A phenylalanine hangs from the very end of the target chain, offering an aromatic ring and a free stretch of backbone beside a mostly helical site. The target is a bacterial DUF86 domain-containing protein, and the design is an 89-residue minibinder. Every structure and outcome here reflects how a computer model sees the interface, and none comes from an experiment.

Target sequence: MVDKEKIRSKIQFIQANILKLQQLKERPQEEFLRDFRNVEAAKHLLQVSIEAMLDIANHIIARNRWTTPATSADSFKILAEKGFFSPEELETFLKMIRFRNRIVPIYQAIDDKEIYHILQRSLDDFRVFMKRIILQLF

Starting binder: NKDLEELIKIVEIIVKHLDKPVRRFYPNKKKAQEHVRLAKKALKLTKKAFAKGKYKKARKIAKLIVIQALGGELTNEEFWELVQKVAGE

Structure prediction before any mutation:
Amino acid sequence: MVDKEKIRSKIQFIQANILKLQQLKERPQEEFLRDFRNVEAAKHLLQVSIEAMLDIANHIIARNRWTTPATSADSFKILAEKGFFSPEELETFLKMIRFRNRIVPIYQAIDDKEIYHILQRSLDDFRVFMKRIILQLF
Amino acid sequence: NKDLEELIKIVEIIVKHLDKPVRRFYPNKKKAQEHVRLAKKALKLTKKAFAKGKYKKARKIAKLIVIQALGGELTNEEFWELVQKVAGE
């Protein structure tokens, strides 16, 4: 049985992070790039929010006793197979995992301008994920 | 109805912080403020239905709030018309 209180807690965490990311998004690009703290905050908030998405997916999979995913990508593919996501939505969420993998700090640098561009267009993707989880489980 | 209680808590969190994120769906400030007002009214109707044991009604209205607040898929008029239809059932 999926723990709905745990799901709510993870959704609340993502929502709080989106509010902070929205503030960073609203800064002009020049201002955002001028202070490394803006870039590092955006990277961190994006990373932990994607990890919370994976935590939600893995919890749902484990509690339903579905096939254990071998990778993070498998977790979202399994939810899509179970009707949570459209193929287009799944592709978006898989791109988010690939992005998360690029911002982990071992030998893969991501351009600060790319972080700003992702910030401008990615917050709705978190909202779509939360919407799909809520509508499917509640 | 424990799952419904958790859904209502989720909706409360979403509605509490609508002012800033809703501007993405409603660039017009007046429309964004109207959406926030309607979402708060719908939440009150959700809680009223829940208190009266009308759990199916409460769930339906709560899900409409989620659809609009997170997806922006309905105009303010479409959203409120649907909420009123459910509330009148």

The binder's first helix runs along the target's K4, R8, Q12, Q15 and L19, while its L7 and I10 meet that terminal phenylalanine, F138. Binder residues V66 and I67 in the third helix, and L70 in the following loop, cover the target's last helix from R127 to L135. All substitutions are in the binder, and the starting design is the first running best.

K9R+L70D scores far below the starting design. Arginine keeps position 9 positive beside the target's R8. L70 lies against the target's R127, M130 and K131, whereas aspartate makes only a salt bridge to K131. A charge pair may be poor payment for lost nonpolar packing, though the two substitutions are not tested apart.

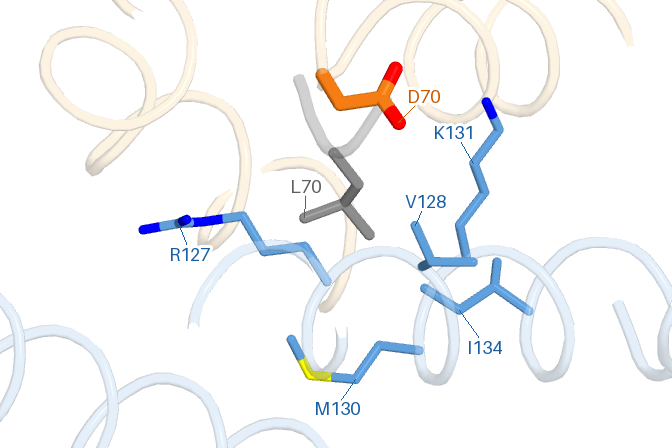
L70D beside target R127, M130 and K131, with the old side chain gray, the new one orange and target residues blue. The close-ups each come from a single predicted structure, whose polar contacts are dashed; only those that persist from model to model count as bonds in the text.

L7F+K63D also falls far below the running best. Originally L7 touches the target's F138, and K63 rests on target L135 while hydrogen bonding to the F138 backbone. The variant has no reliable predicted placement, so its contacts cannot be read. Crowding by the ring, or an acid near the chain's terminal carboxylate, could be responsible.

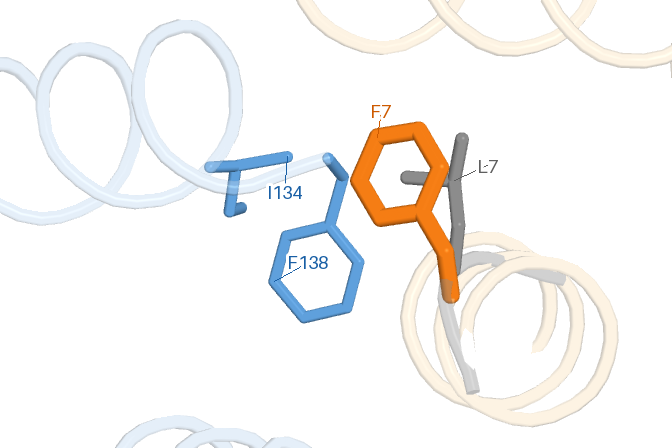
L7F near target I134 and F138, with the variant laid onto the earlier design's pose.

With D3S+K9Y, the design scores far below the running best. Serine trades the salt bridge to target K4 for a hydrogen bond, and binder I13 loses target Q15. Tyrosine still lies against target R8 without the like charge, but that apparent relief does not rescue the pair.

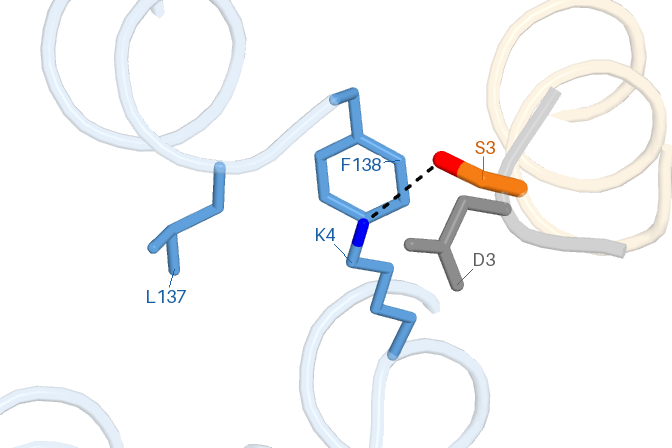
D3S with target K4, L137 and F138.

E6D+K9E lands far below the running best. The shorter acid at position 6 keeps its salt bridge to target R8 and touches F138, but leaves K4 and E5. Glutamate at position 9 adds its own bridge to R8. The charges look better matched, so they do not explain the drop.

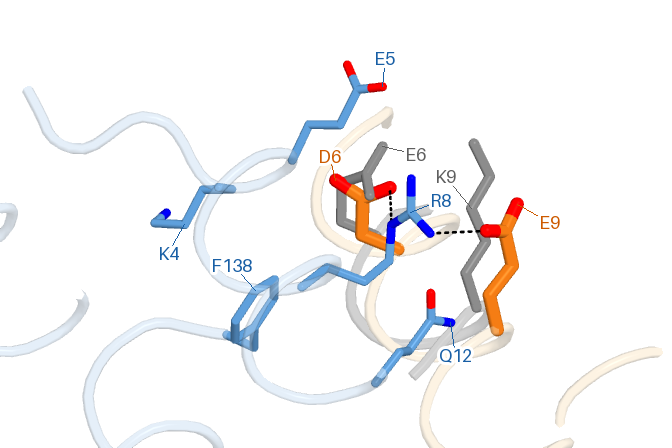
E6D+K9E around target K4, E5, R8 and F138.

E6F+R24H scores below the running best. Phenylalanine gives up the salt bridge to target R8 and settles against R8, I11, Q12 and F138, while binder D3 shifts from target K4 to R8. Histidine only grazes target D124, with which R24 forms a salt bridge. The new packing may not cover these losses.

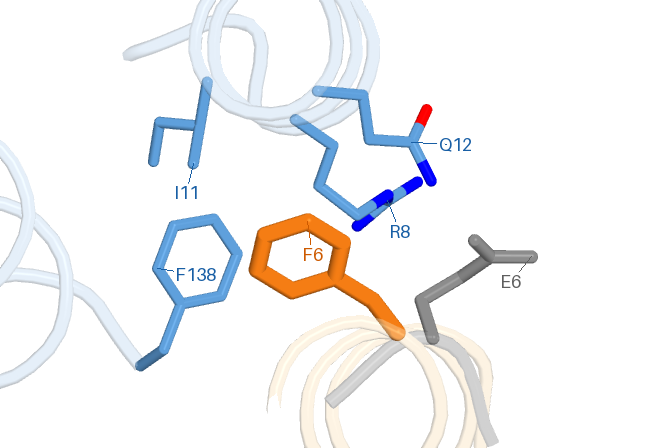
E6F among target R8, I11, Q12 and F138, with the old binder laid onto the new pose.

For K9D+I14Y, the result is far below the running best. K9 normally lies along target R8, and I14 just brushes target I134. The model cannot place this variant with confidence. Tyrosine may be too bulky here, but the aspartate could equally be at fault.

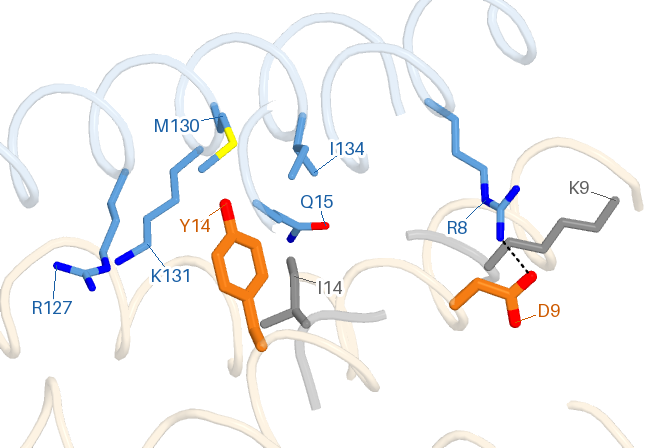
I14Y+K9D with target R8, Q15, M130 and I134.

E6Q+K9R comes in below the running best. Glutamine keeps the contacts with target K4, E5 and R8, but the salt bridge to R8 becomes a hydrogen bond. Arginine at position 9 remains close to R8, plausibly leaving that repulsion less well balanced.

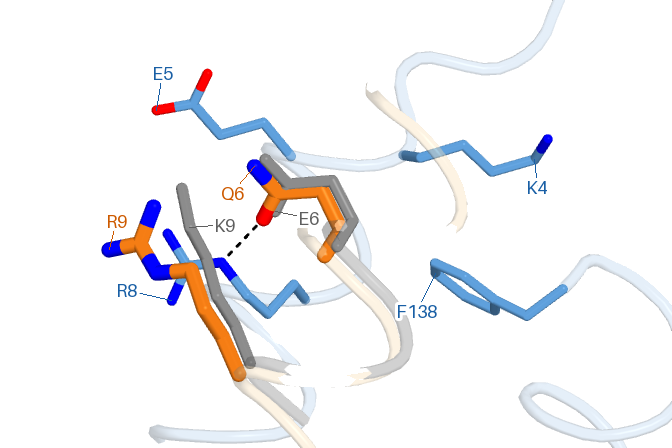
E6Q+K9R beside target K4, E5 and R8.

I13L+R59Y scores far below the running best. Isoleucine spans the target's Q12 and Q15, while leucine, branched farther from the backbone, reaches only Q12. Tyrosine rests on target F138, which R59 hardly touches. Side-chain shape may matter, though such modest contact changes leave the size of the fall unexplained.

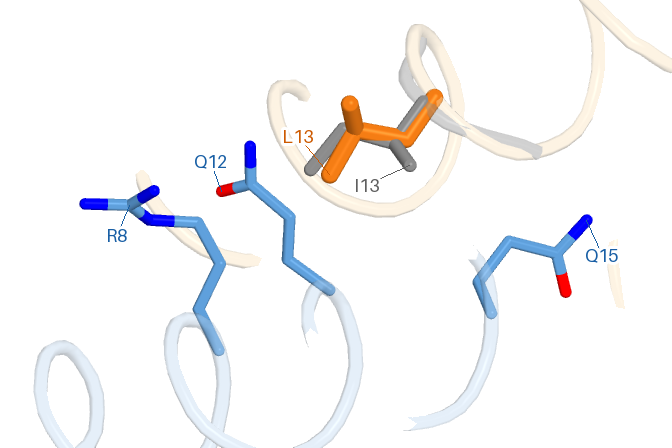
I13L with target R8, Q12 and Q15.

H17F+R24K scores above the running best and replaces it. Histidine at position 17 touches only target L19, while phenylalanine spreads over Q15, A16 and L19. Alanine's small side chain leaves room for a ring, and glutamine's methylene groups offer a nonpolar surface, which may explain the gain. Lysine at position 24 loses the bridge to target D124 but also the like charge near R127. Binder K20 now meets target L19, and binder F25 meets Q23. Both substitutions carry forward.

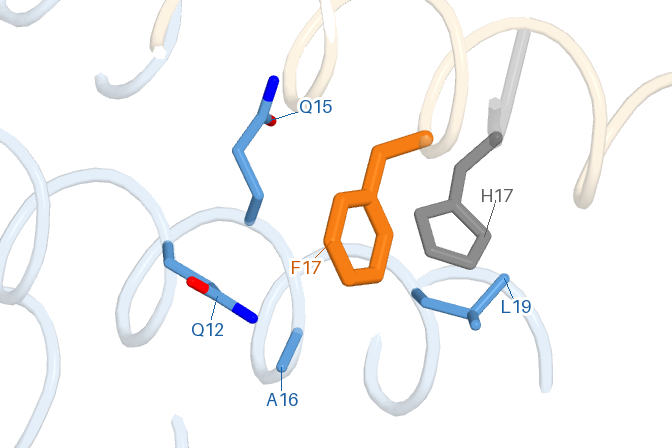
H17F over target Q12, Q15, A16 and L19.

P21H+A51K scores above this new running best, and both substitutions are kept. P21 touches target L19, whereas histidine lies against Q22, and binder K24 gains a hydrogen bond to target Q23. Removing a proline may let the first helix settle more comfortably. Position 51 has no stable target contact before or after, so any contribution is probably indirect. In this design, binder F17 covers target Q12, Q15 and A16.

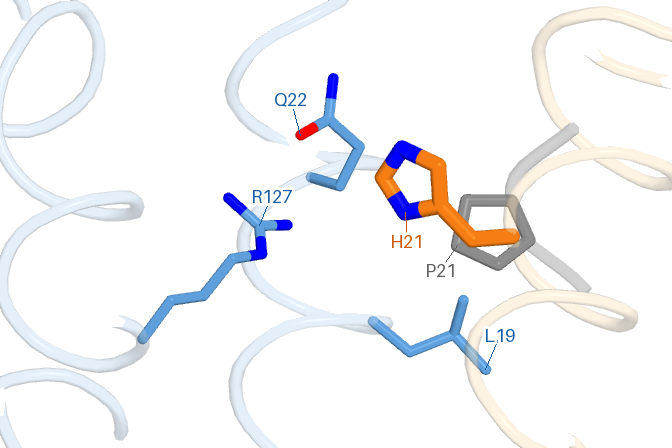
P21H near target L19, Q22 and R127.

I10L+F25D drops far below the running best. Leucine preserves the contacts with target R8, I134 and F138 and adds I11. F25 lies across the target's Q22, Q23 and E26, but aspartate merely skims Q22 and E26. Losing the ring and putting an acid near a glutamate is the more visible cost.

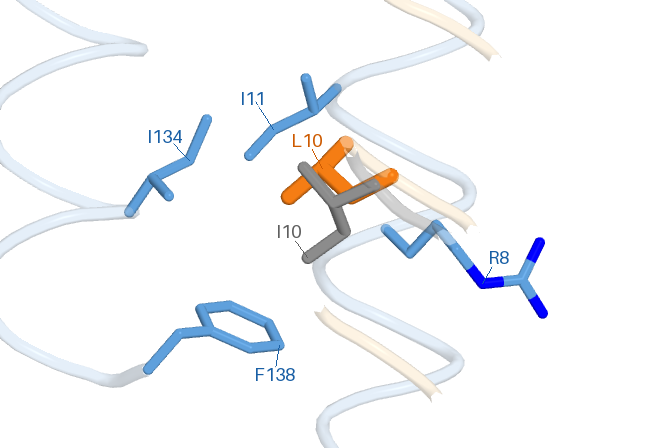
I10L among target R8, I11, I134 and F138.

D3I+F25L scores below the running best. Isoleucine exchanges the salt bridge to target K4 for contact with F138. Leucine holds target Q22 and Q23 but misses E26, and binder K24 loses its hydrogen bond. The smaller setback would fit leucine replacing the ring better than aspartate does, although the accompanying substitutions differ.

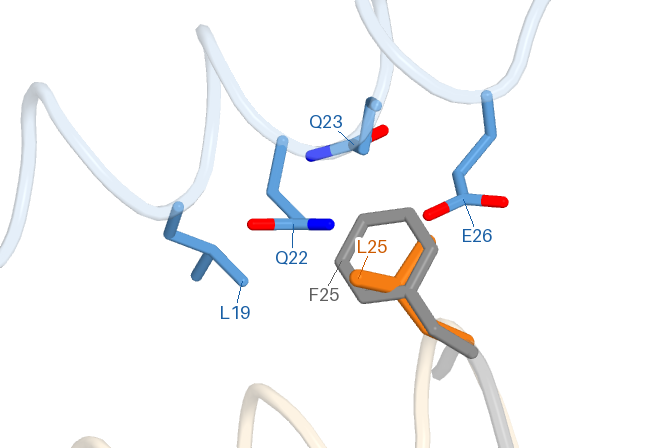
F25L beside target Q22, Q23 and E26.

K9V+K24H ends up far below the running best. Valine still touches target R8, but its branching close to the backbone generally suits a helix less well than lysine does. Histidine loses the hydrogen bond to target Q23 and finds no lasting partner. Binder K20 also leaves target L19, and binder F25 leaves E26.

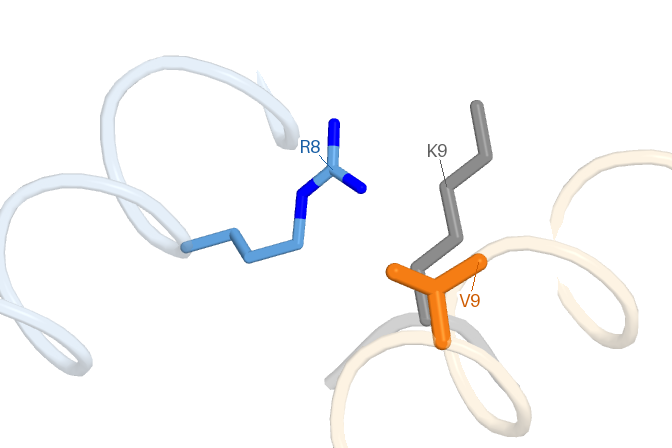
K9V next to target R8.

With F17D+R59F, the score is far below the running best. Aspartate abandons the target's Q12, Q15 and A16 and touches only L19. In the running best, R59 hydrogen bonds to the backbone of target F138, which a phenylalanine side chain cannot do. Either loss could matter.

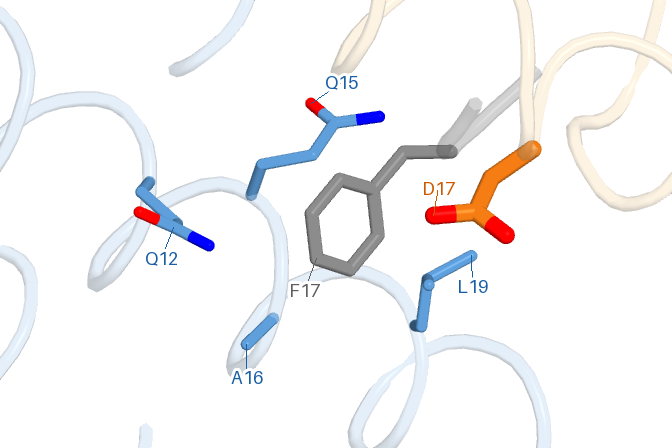
F17D with target Q12, Q15, A16 and L19.

L7A+F17E likewise scores far below the running best. Alanine still touches target F138 and adds K4, but binder E6 loses its bridge to target R8. Glutamate at position 17 retains only target Q15. Both acids tried there cover less than the ring, suggesting that this uncharged patch prefers a broad nonpolar partner.

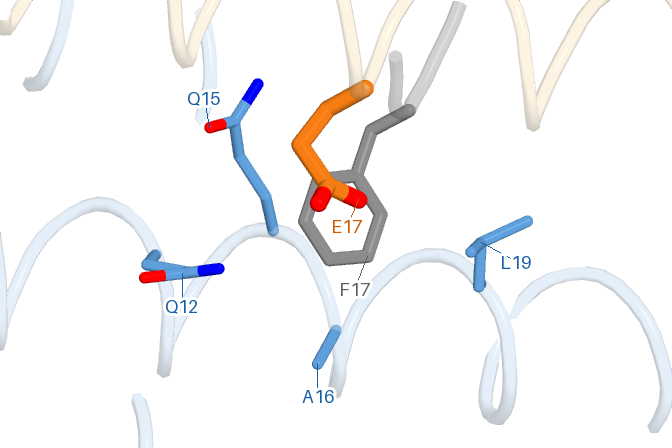
F17E with target Q12, Q15, A16 and L19.

H21Y+K24H scores about level with the running best, which stays unchanged. Tyrosine keeps contact with target Q22, hydrogen bonds to it and also reaches L19. Histidine at position 24 gives up the hydrogen bond to target Q23. The effects may cancel, or both may be small. K24H is evidently tolerable in this company, which casts suspicion on the valine in K9V+K24H.

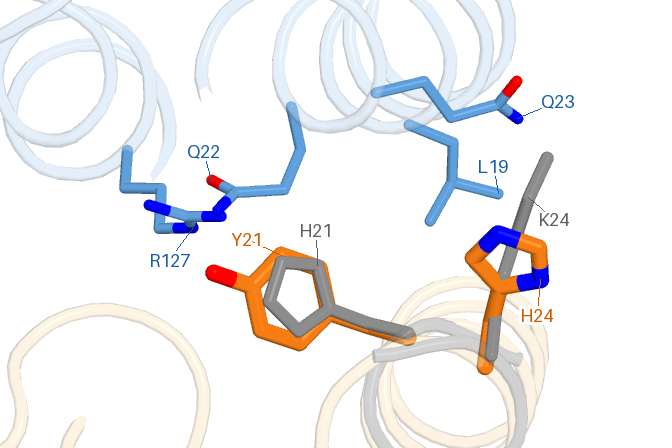
H21Y+K24H near target L19, Q22 and Q23.

E6D+L70F scores far below the running best. Aspartate loses target K4, E5 and the R8 salt bridge, keeping only F138. Phenylalanine retains the target's R127, M130 and K131 and adds I134. Farther along the interface, binder Y26 gains target E26, but binder K20, H21 and K24 lose interactions. The larger ring or the shorter acid may be shifting the whole binder.

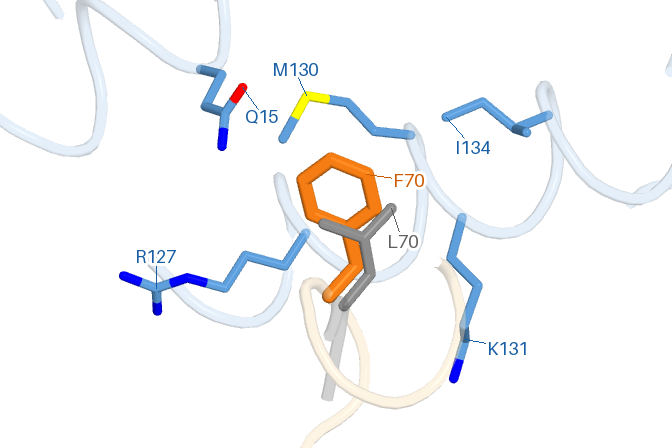
L70F against target R127, M130, K131 and I134.

The best design overall carries H17F+P21H+R24K+A51K. It scores far above the start, and its predicted interface is a confident one.

Final binder: NKDLEELIKIVEIIVKFLDKHVRKFYPNKKKAQEHVRLAKKALKLTKKAFKKGKYKKARKIAKLIVIQALGGELTNEEFWELVQKVAGE

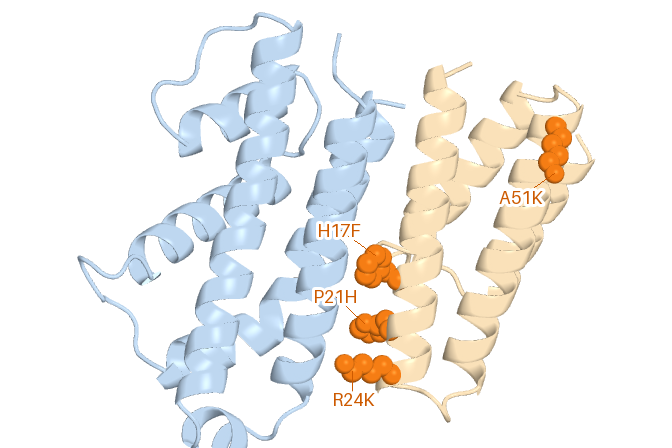
The final complex, with the target pale blue, the binder pale orange and side chains that differ from the start as orange spheres.

Because substitutions come in pairs, the preferences at single positions remain inferences. The predictions favor a binder whose first helix lays aromatic rings along the target: F17 over target Q12, Q15 and A16, and F25 over target Q22, Q23 and E26. Between those rings, histidine at position 21 meets target Q22, with tyrosine a possible alternative, and lysine at position 24 reaches Q23.

Around the target's last helix and F138, the favored binder keeps aliphatic side chains at L7, I10, V66, I67 and L70, with R59 and K63 donating hydrogen bonds to the terminal backbone. Near target K4 and R8, it keeps the acids D3 and E6, along with I13 and K9. Despite that lysine's like charge beside R8, every variant replacing it scores lower.

The predictions argue against acids at binder positions 17, 25 and 70, against shortening or neutralizing E6, and against assuming that an extra salt bridge or a larger ring will improve the fit.